Side-chain substitutions at the interface of a minibinder and isopentenyl-diphosphate delta-isomerase

The target was isopentenyl-diphosphate delta-isomerase from Clostridiaceae: MFVLEKIAVVNDKDEIVGYEEKMLVHEKGILHRAFSVVILNSNKEMLLQRRSLVKYHSPGEWTNACCSHQRENESIIEAAKRRIFEELGIEKIELEESFVFQYKCHFSNGLWENEIDHVFIARYEDYIEEFNEEEVEDVKWIELEELKNWIKDRPEDFTYWFKVLMREVEQREITFPR

The starting design was a 76-residue minibinder: GEELRRFLERYSLEELRERLAAGEDVEELIEILRRGLKLSRGDREVRREVKIILREAYMYAYEHLGIYGDPDFFVK

The site included a target loop bearing Leu53, Val54 and Tyr56, and an acidic stretch containing Glu133, Glu134 and Glu137. The binder's third and fourth helices faced these features, while its C-terminal tail ran past target Lys22 and Met23 to reach Glu115 and Asp117. All structures and changes in binding came from computational modelling of the interface, not from measurement. Each variant carried substitutions in the binder and was compared with the template, the best design so far.

The first variant, p.Arg34Lys with p.Arg41Met, left predicted binding essentially unchanged. The arginines had formed salt bridges with target Glu134 and Glu133, respectively, and their replacements kept only the packing, suggesting that these bridges contributed little.

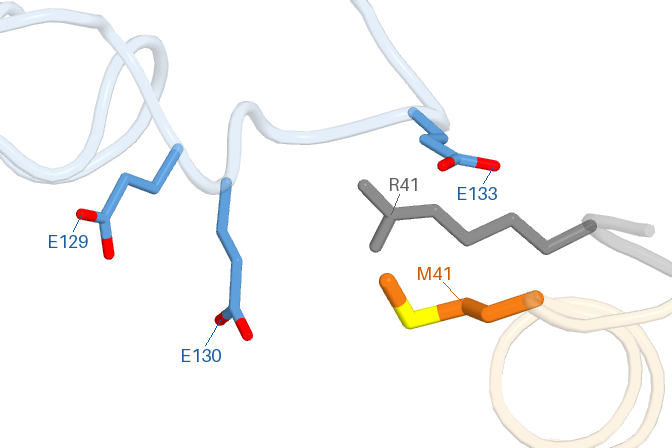
The p.Arg41Met substitution, with the old side chain in gray, the new one in orange, and target Glu129, Glu130 and Glu133 in blue. These views use one predicted model apiece and draw its polar contacts as dashes; the description keeps to bonds found in a majority of the models.

Combining p.Arg47Lys with p.Phe73Tyr gave about the same rank as the template. Binder Lys47 retained the salt bridge to target Glu133 but not that to Glu137. The tyrosine reproduced the phenylalanine's packing against target Val54, Lys55 and Tyr56.

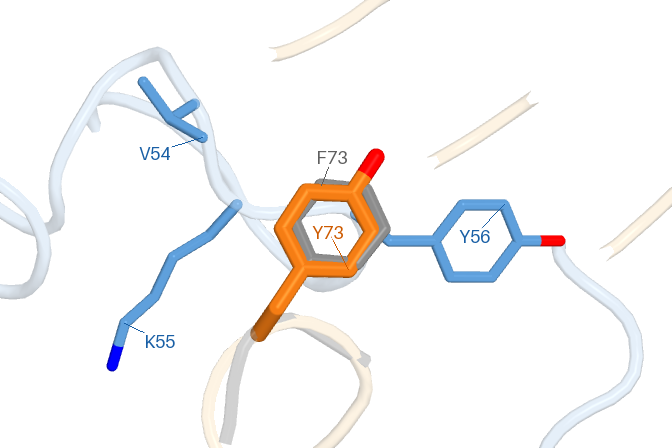
The p.Phe73Tyr substitution beside target Val54, Lys55 and Tyr56.

With p.Gly69Tyr, predicted binding was again unchanged. The new ring rested on target Phe2, which the glycine had only grazed, but binder Glu27 and Ile30 lost contact with that residue. One contact may simply have replaced others.

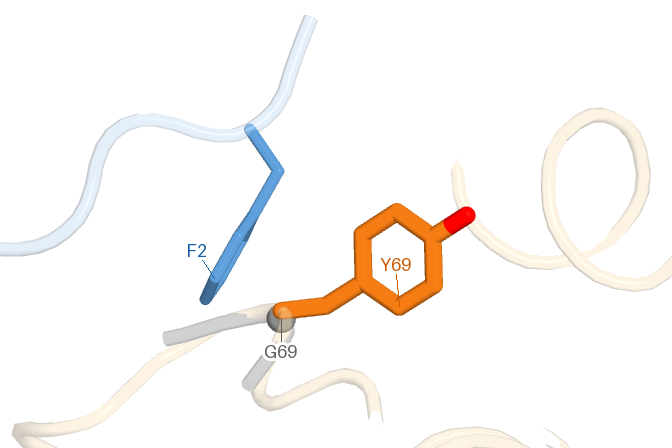
The p.Gly69Tyr substitution beside target Phe2.

The p.Lys51Ala variant ranked far higher and became the template. In the fourth helix, the lysine had lain against target Val54 and formed a salt bridge with Glu137. Alanine instead met target Leu53, which also gained packing from binder Arg48 and a backbone hydrogen bond from binder Arg55, while binder Leu37 reached target Val54. The small, helix-favoring side chain probably let the helices settle against the hydrophobic loop, outweighing the lost charge pair.

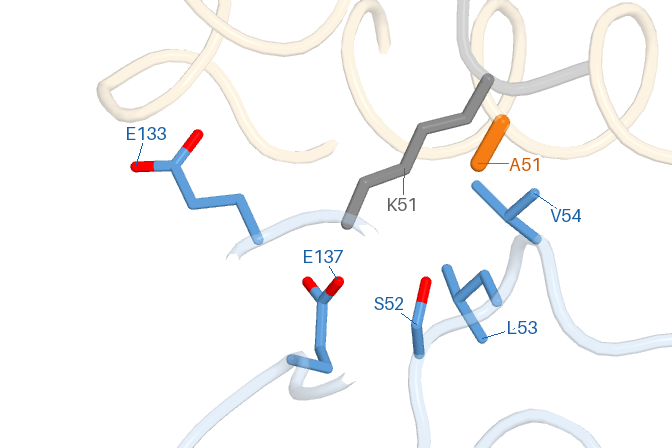
The p.Lys51Ala substitution with target Leu53, Val54, Glu133 and Glu137.

Adding p.Arg47Lys and p.Gly69Pro improved predicted binding, and both were carried forward. The lysine preserved the salt bridges to target Glu133 and Glu137, and the proline only brushed target Met1 and Phe2. These contacts did not explain the gain. Proline may have stiffened the tail, but neither substitution was tested alone.

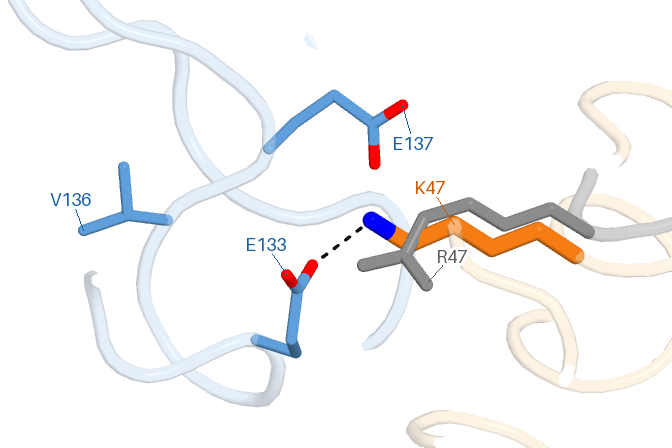
The p.Arg47Lys substitution near target Glu133, Val136 and Glu137.

A variant carrying p.Ala51Lys and p.Tyr58Lys ranked lower. Binder Lys51 paired with target Glu133 and Glu137, but packing on Leu53 disappeared. At binder position 58, a salt bridge to target Glu134 replaced the tyrosine's hydrogen bond, and contacts with target Met1 and Val54 were lost. The extra charge pairs apparently could not compensate for poorer hydrophobic packing.

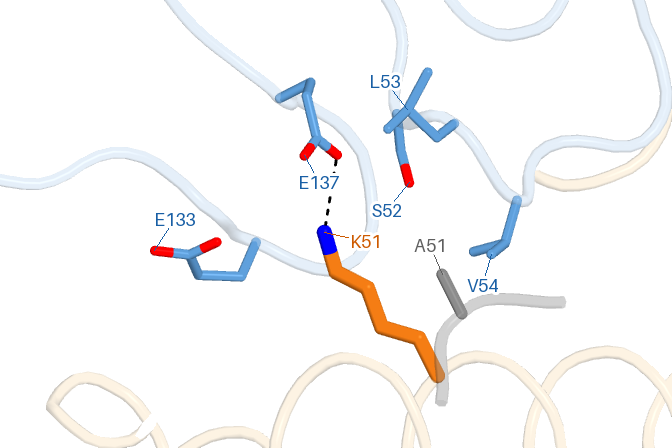
The p.Ala51Lys substitution with target Leu53, Val54, Glu133 and Glu137.

Together, p.Glu27Leu and p.Arg55Ala reduced predicted binding. The leucine gained contact with target Phe2, whereas the alanine touched only target Val54, giving up the arginine's hydrogen bond to the Leu53 backbone and its contact with Pro59. That lost reach was the likelier cause.

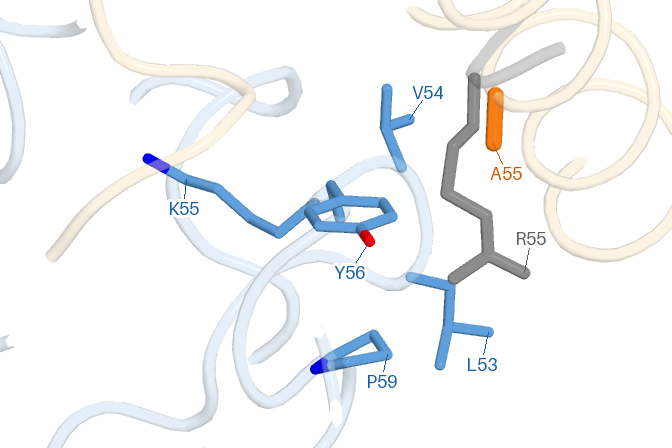
The p.Arg55Ala substitution beside target Leu53, Val54 and Pro59.

The pair p.Arg55Pro and p.Asp72Val ranked far lower. Proline removed the same hydrogen bond and may have strained the fourth helix. In the tail, valine kept a backbone hydrogen bond to target Lys55 but lost the aspartate's salt bridges with target Lys22 and Arg83, leaving a nonpolar group among charges. Either change could have been costly.

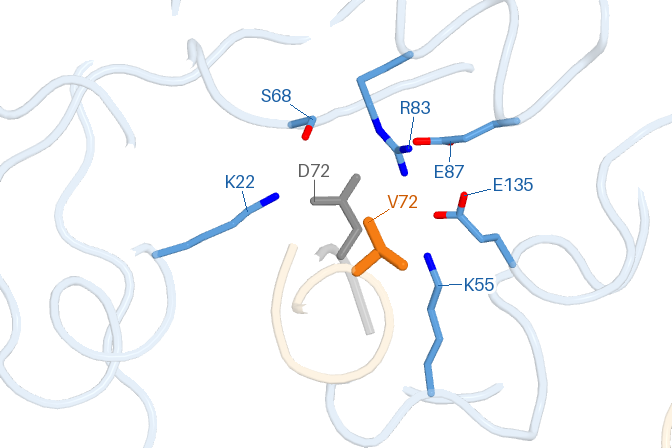
The p.Asp72Val substitution among target Lys22, Lys55, Arg83 and Glu135.

On its own, p.Glu27Ile made no appreciable difference to predicted binding. Neither side chain at this third-helix position held a persistent contact with the target, so the added hydrophobic surface seemingly went unused.

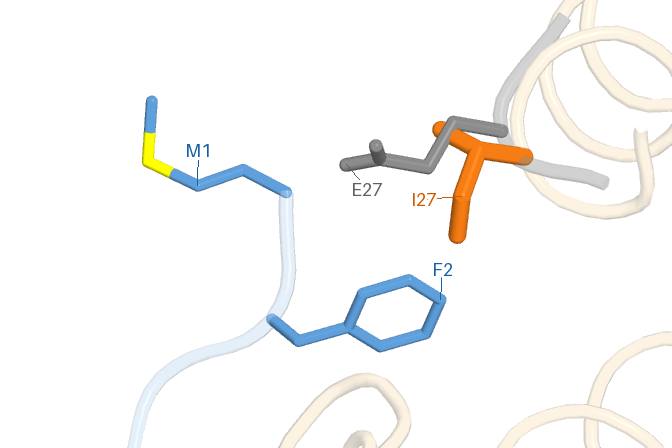
The p.Glu27Ile substitution with target Met1 and Phe2.

When p.Arg55Met was combined with p.Ile67Leu, predicted binding was reduced. Methionine lay against target Val54 and Tyr56 but could not donate the arginine's hydrogen bond to Leu53. Binder residue 67 hardly met the target in either form, which pointed to the loss of arginine without proving it responsible.

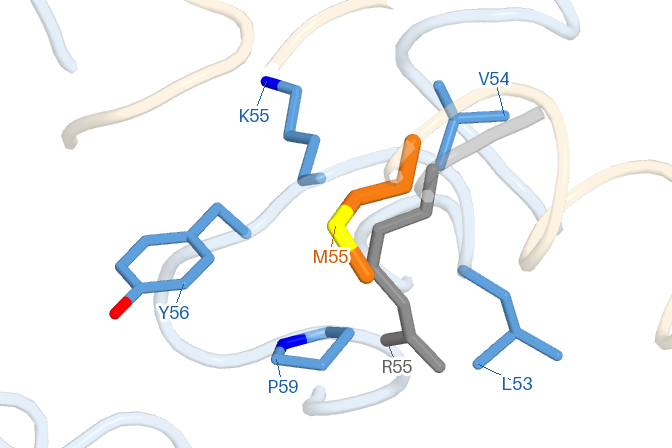
The p.Arg55Met substitution beside target Leu53, Val54, Tyr56 and Pro59.

Introducing p.Ala51Lys with p.Ile67Glu greatly reduced predicted binding. The lysine regained its salt bridge to target Glu137, but binder Leu37 and Arg48 parted from target Val54 and Leu53, respectively. New contacts with target Phe2, including one from the glutamate, evidently did not make up the difference.

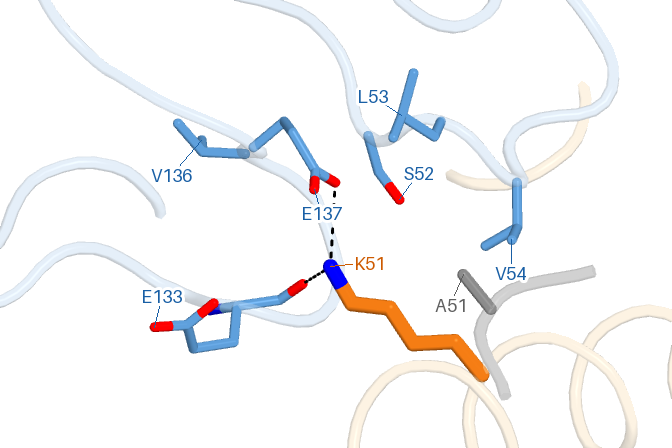
The p.Ala51Lys substitution near target Leu53, Val54, Glu133 and Glu137.

The variant with p.Ile30Leu and p.Phe73Tyr ranked lower. Leucine lost the isoleucine's contact with target Met1. Tyrosine left target Lys55 and hydrogen-bonded to Glu134, while binder Tyr58 lost its own bond to that glutamate. The two tyrosines may have competed in this template, although the earlier variant containing Tyr73 had shown no penalty.

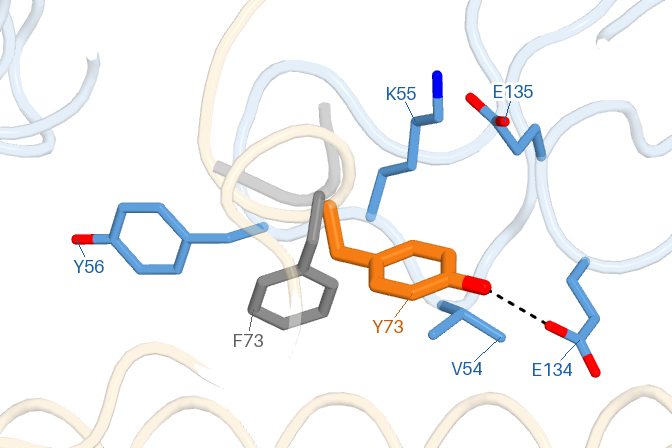
The p.Phe73Tyr substitution with target Val54, Lys55, Tyr56 and Glu134.

Pairing p.Arg41Lys with p.Ala51Lys produced a much lower rank. Binder residue 41 shifted from target Glu133 to a salt bridge with Glu130. As in the other variants restoring binder Lys51, packing on target Leu53 and Val54 was disrupted, and here the hydrogen bond to the Leu53 backbone also went. The recurring pattern implicated the long side chain at position 51.

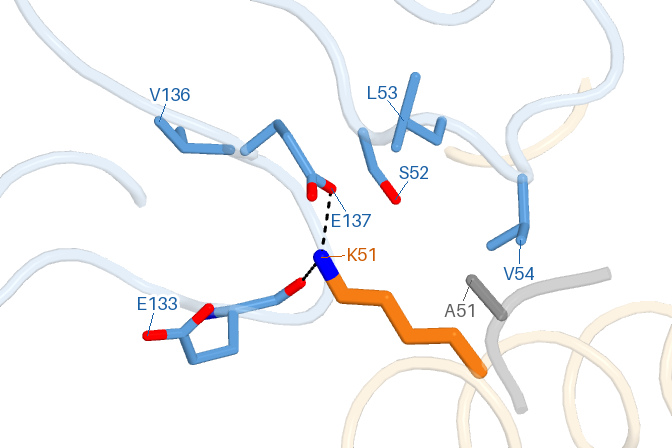
The p.Ala51Lys substitution beside target Ser52, Leu53, Val54 and Glu137.

With p.Arg41Asp and p.Phe74Asp, predicted binding was sharply reduced. Binder Asp41 placed a negative charge beside target Glu133. Binder Asp74 formed salt bridges with target Lys22 and Arg83, but the phenylalanine's packing on target Met23 and Tyr56 was gone. Repulsion and lost aromatic contact plausibly both contributed.

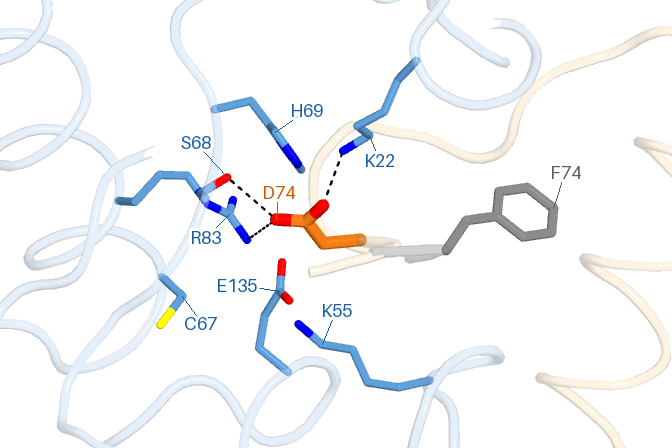
The p.Phe74Asp substitution near target Lys22 and Arg83, with the old binder superimposed on the new pose.

The substitutions p.Leu37His and p.Lys47Gly together ranked lower. Histidine kept the leucine's contact with target Val54 but not those with Glu133 and Glu134. Glycine abolished the salt bridges to target Glu133 and Glu137 and may also have loosened the fourth helix.

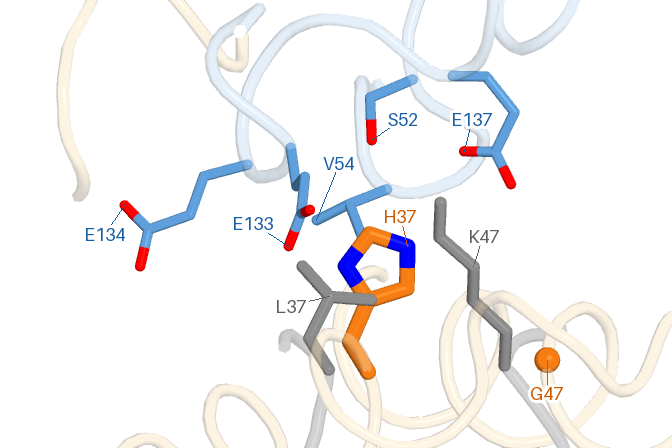
The p.Leu37His and p.Lys47Gly substitutions with target Val54, Glu133, Glu134 and Glu137.

Combining p.Lys47Gln with p.Asp72Asn improved predicted binding, and this variant became the template. Glutamine gave up the lysine's salt bridges, while binder Arg48 gained contact with target Glu137. Asparagine traded salt bridges with target Lys22 and Arg83 for a hydrogen bond to Lys22, and removed a negative charge near target Glu87 and Glu135. Relieving repulsion while staying polar may have helped, though the two effects were not separated.

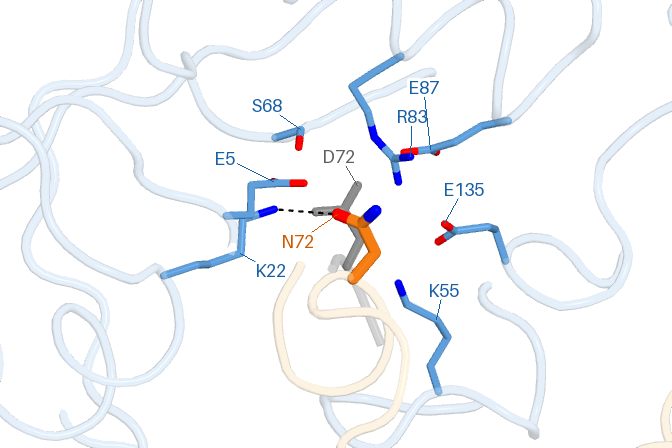
The p.Asp72Asn substitution among target Lys22, Arg83, Glu87 and Glu135.

A variant bearing p.Arg41Lys and p.Arg48Tyr ranked lower. Lysine kept the salt bridge to target Glu133 but lost contact with Phe131 and a hydrogen bond to the Glu129 backbone. Tyrosine still lay against target Leu53 and hydrogen-bonded to Arg50 and Glu137, but forfeited the salt bridge to the latter. Losses at either position could have accounted for the result.

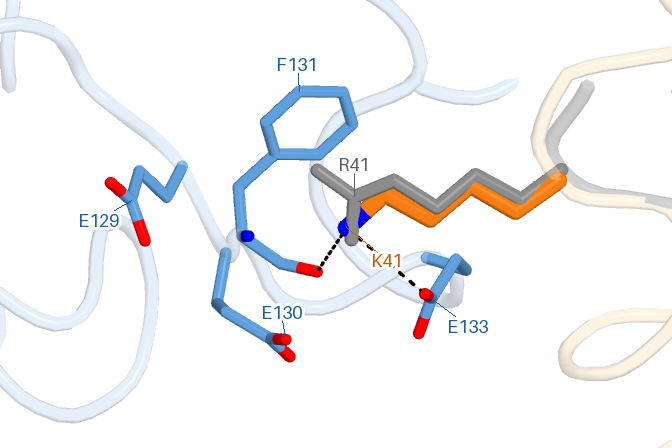
The p.Arg41Lys substitution beside target Glu129, Phe131 and Glu133.

The best design overall carried p.Arg47Gln, p.Lys51Ala, p.Gly69Pro and p.Asp72Asn. It ranked far higher than the starting design, and its interface was predicted with confidence.

Its sequence was: GEELRRFLERYSLEELRERLAAGEDVEELIEILRRGLKLSRGDREVQREVAIILREAYMYAYEHLGIYPDPNFFVK

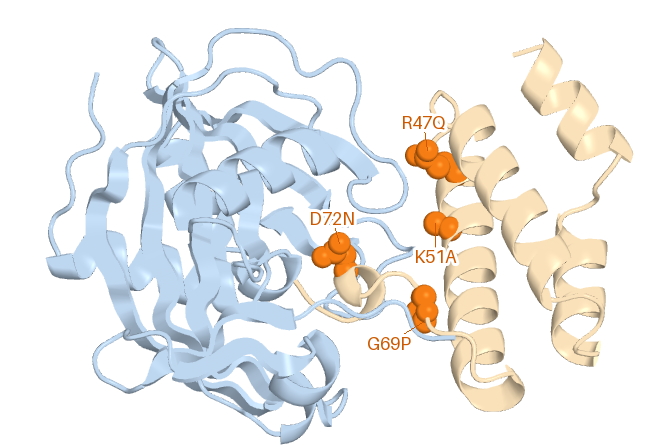
The final complex, with the target in pale blue, the binder in pale orange, and side chains differing from the start as orange spheres.

The predictions favored, above all, a close fit against target Leu53 and Val54, with a small alanine at binder position 51 supported by Leu37, Leu54 and Tyr58, and with Arg55 bonding to the target backbone. In the binder's tail, they favored phenylalanines at 73 and 74 against target Tyr56. Proline at 69 and neutral amides at 47 and 72 were favored too, though only as parts of paired substitutions. The best design presented arginines at 34, 41, 44 and 48 to the acidic stretch, rested Val75 on target Lys22 and His26, and paired Lys76 with target Glu115 and Asp117, although positions 44, 54, 75 and 76 were never varied.

The predictions most clearly disfavored lysine at binder position 51. Variants also ranked lower when they replaced Arg55, or put aspartates at 41 and 74, and extra contact with target Phe2 brought no evident benefit. Across the series, predicted binding appeared to depend more on snug packing around the target's hydrophobic loop than on additional salt bridges.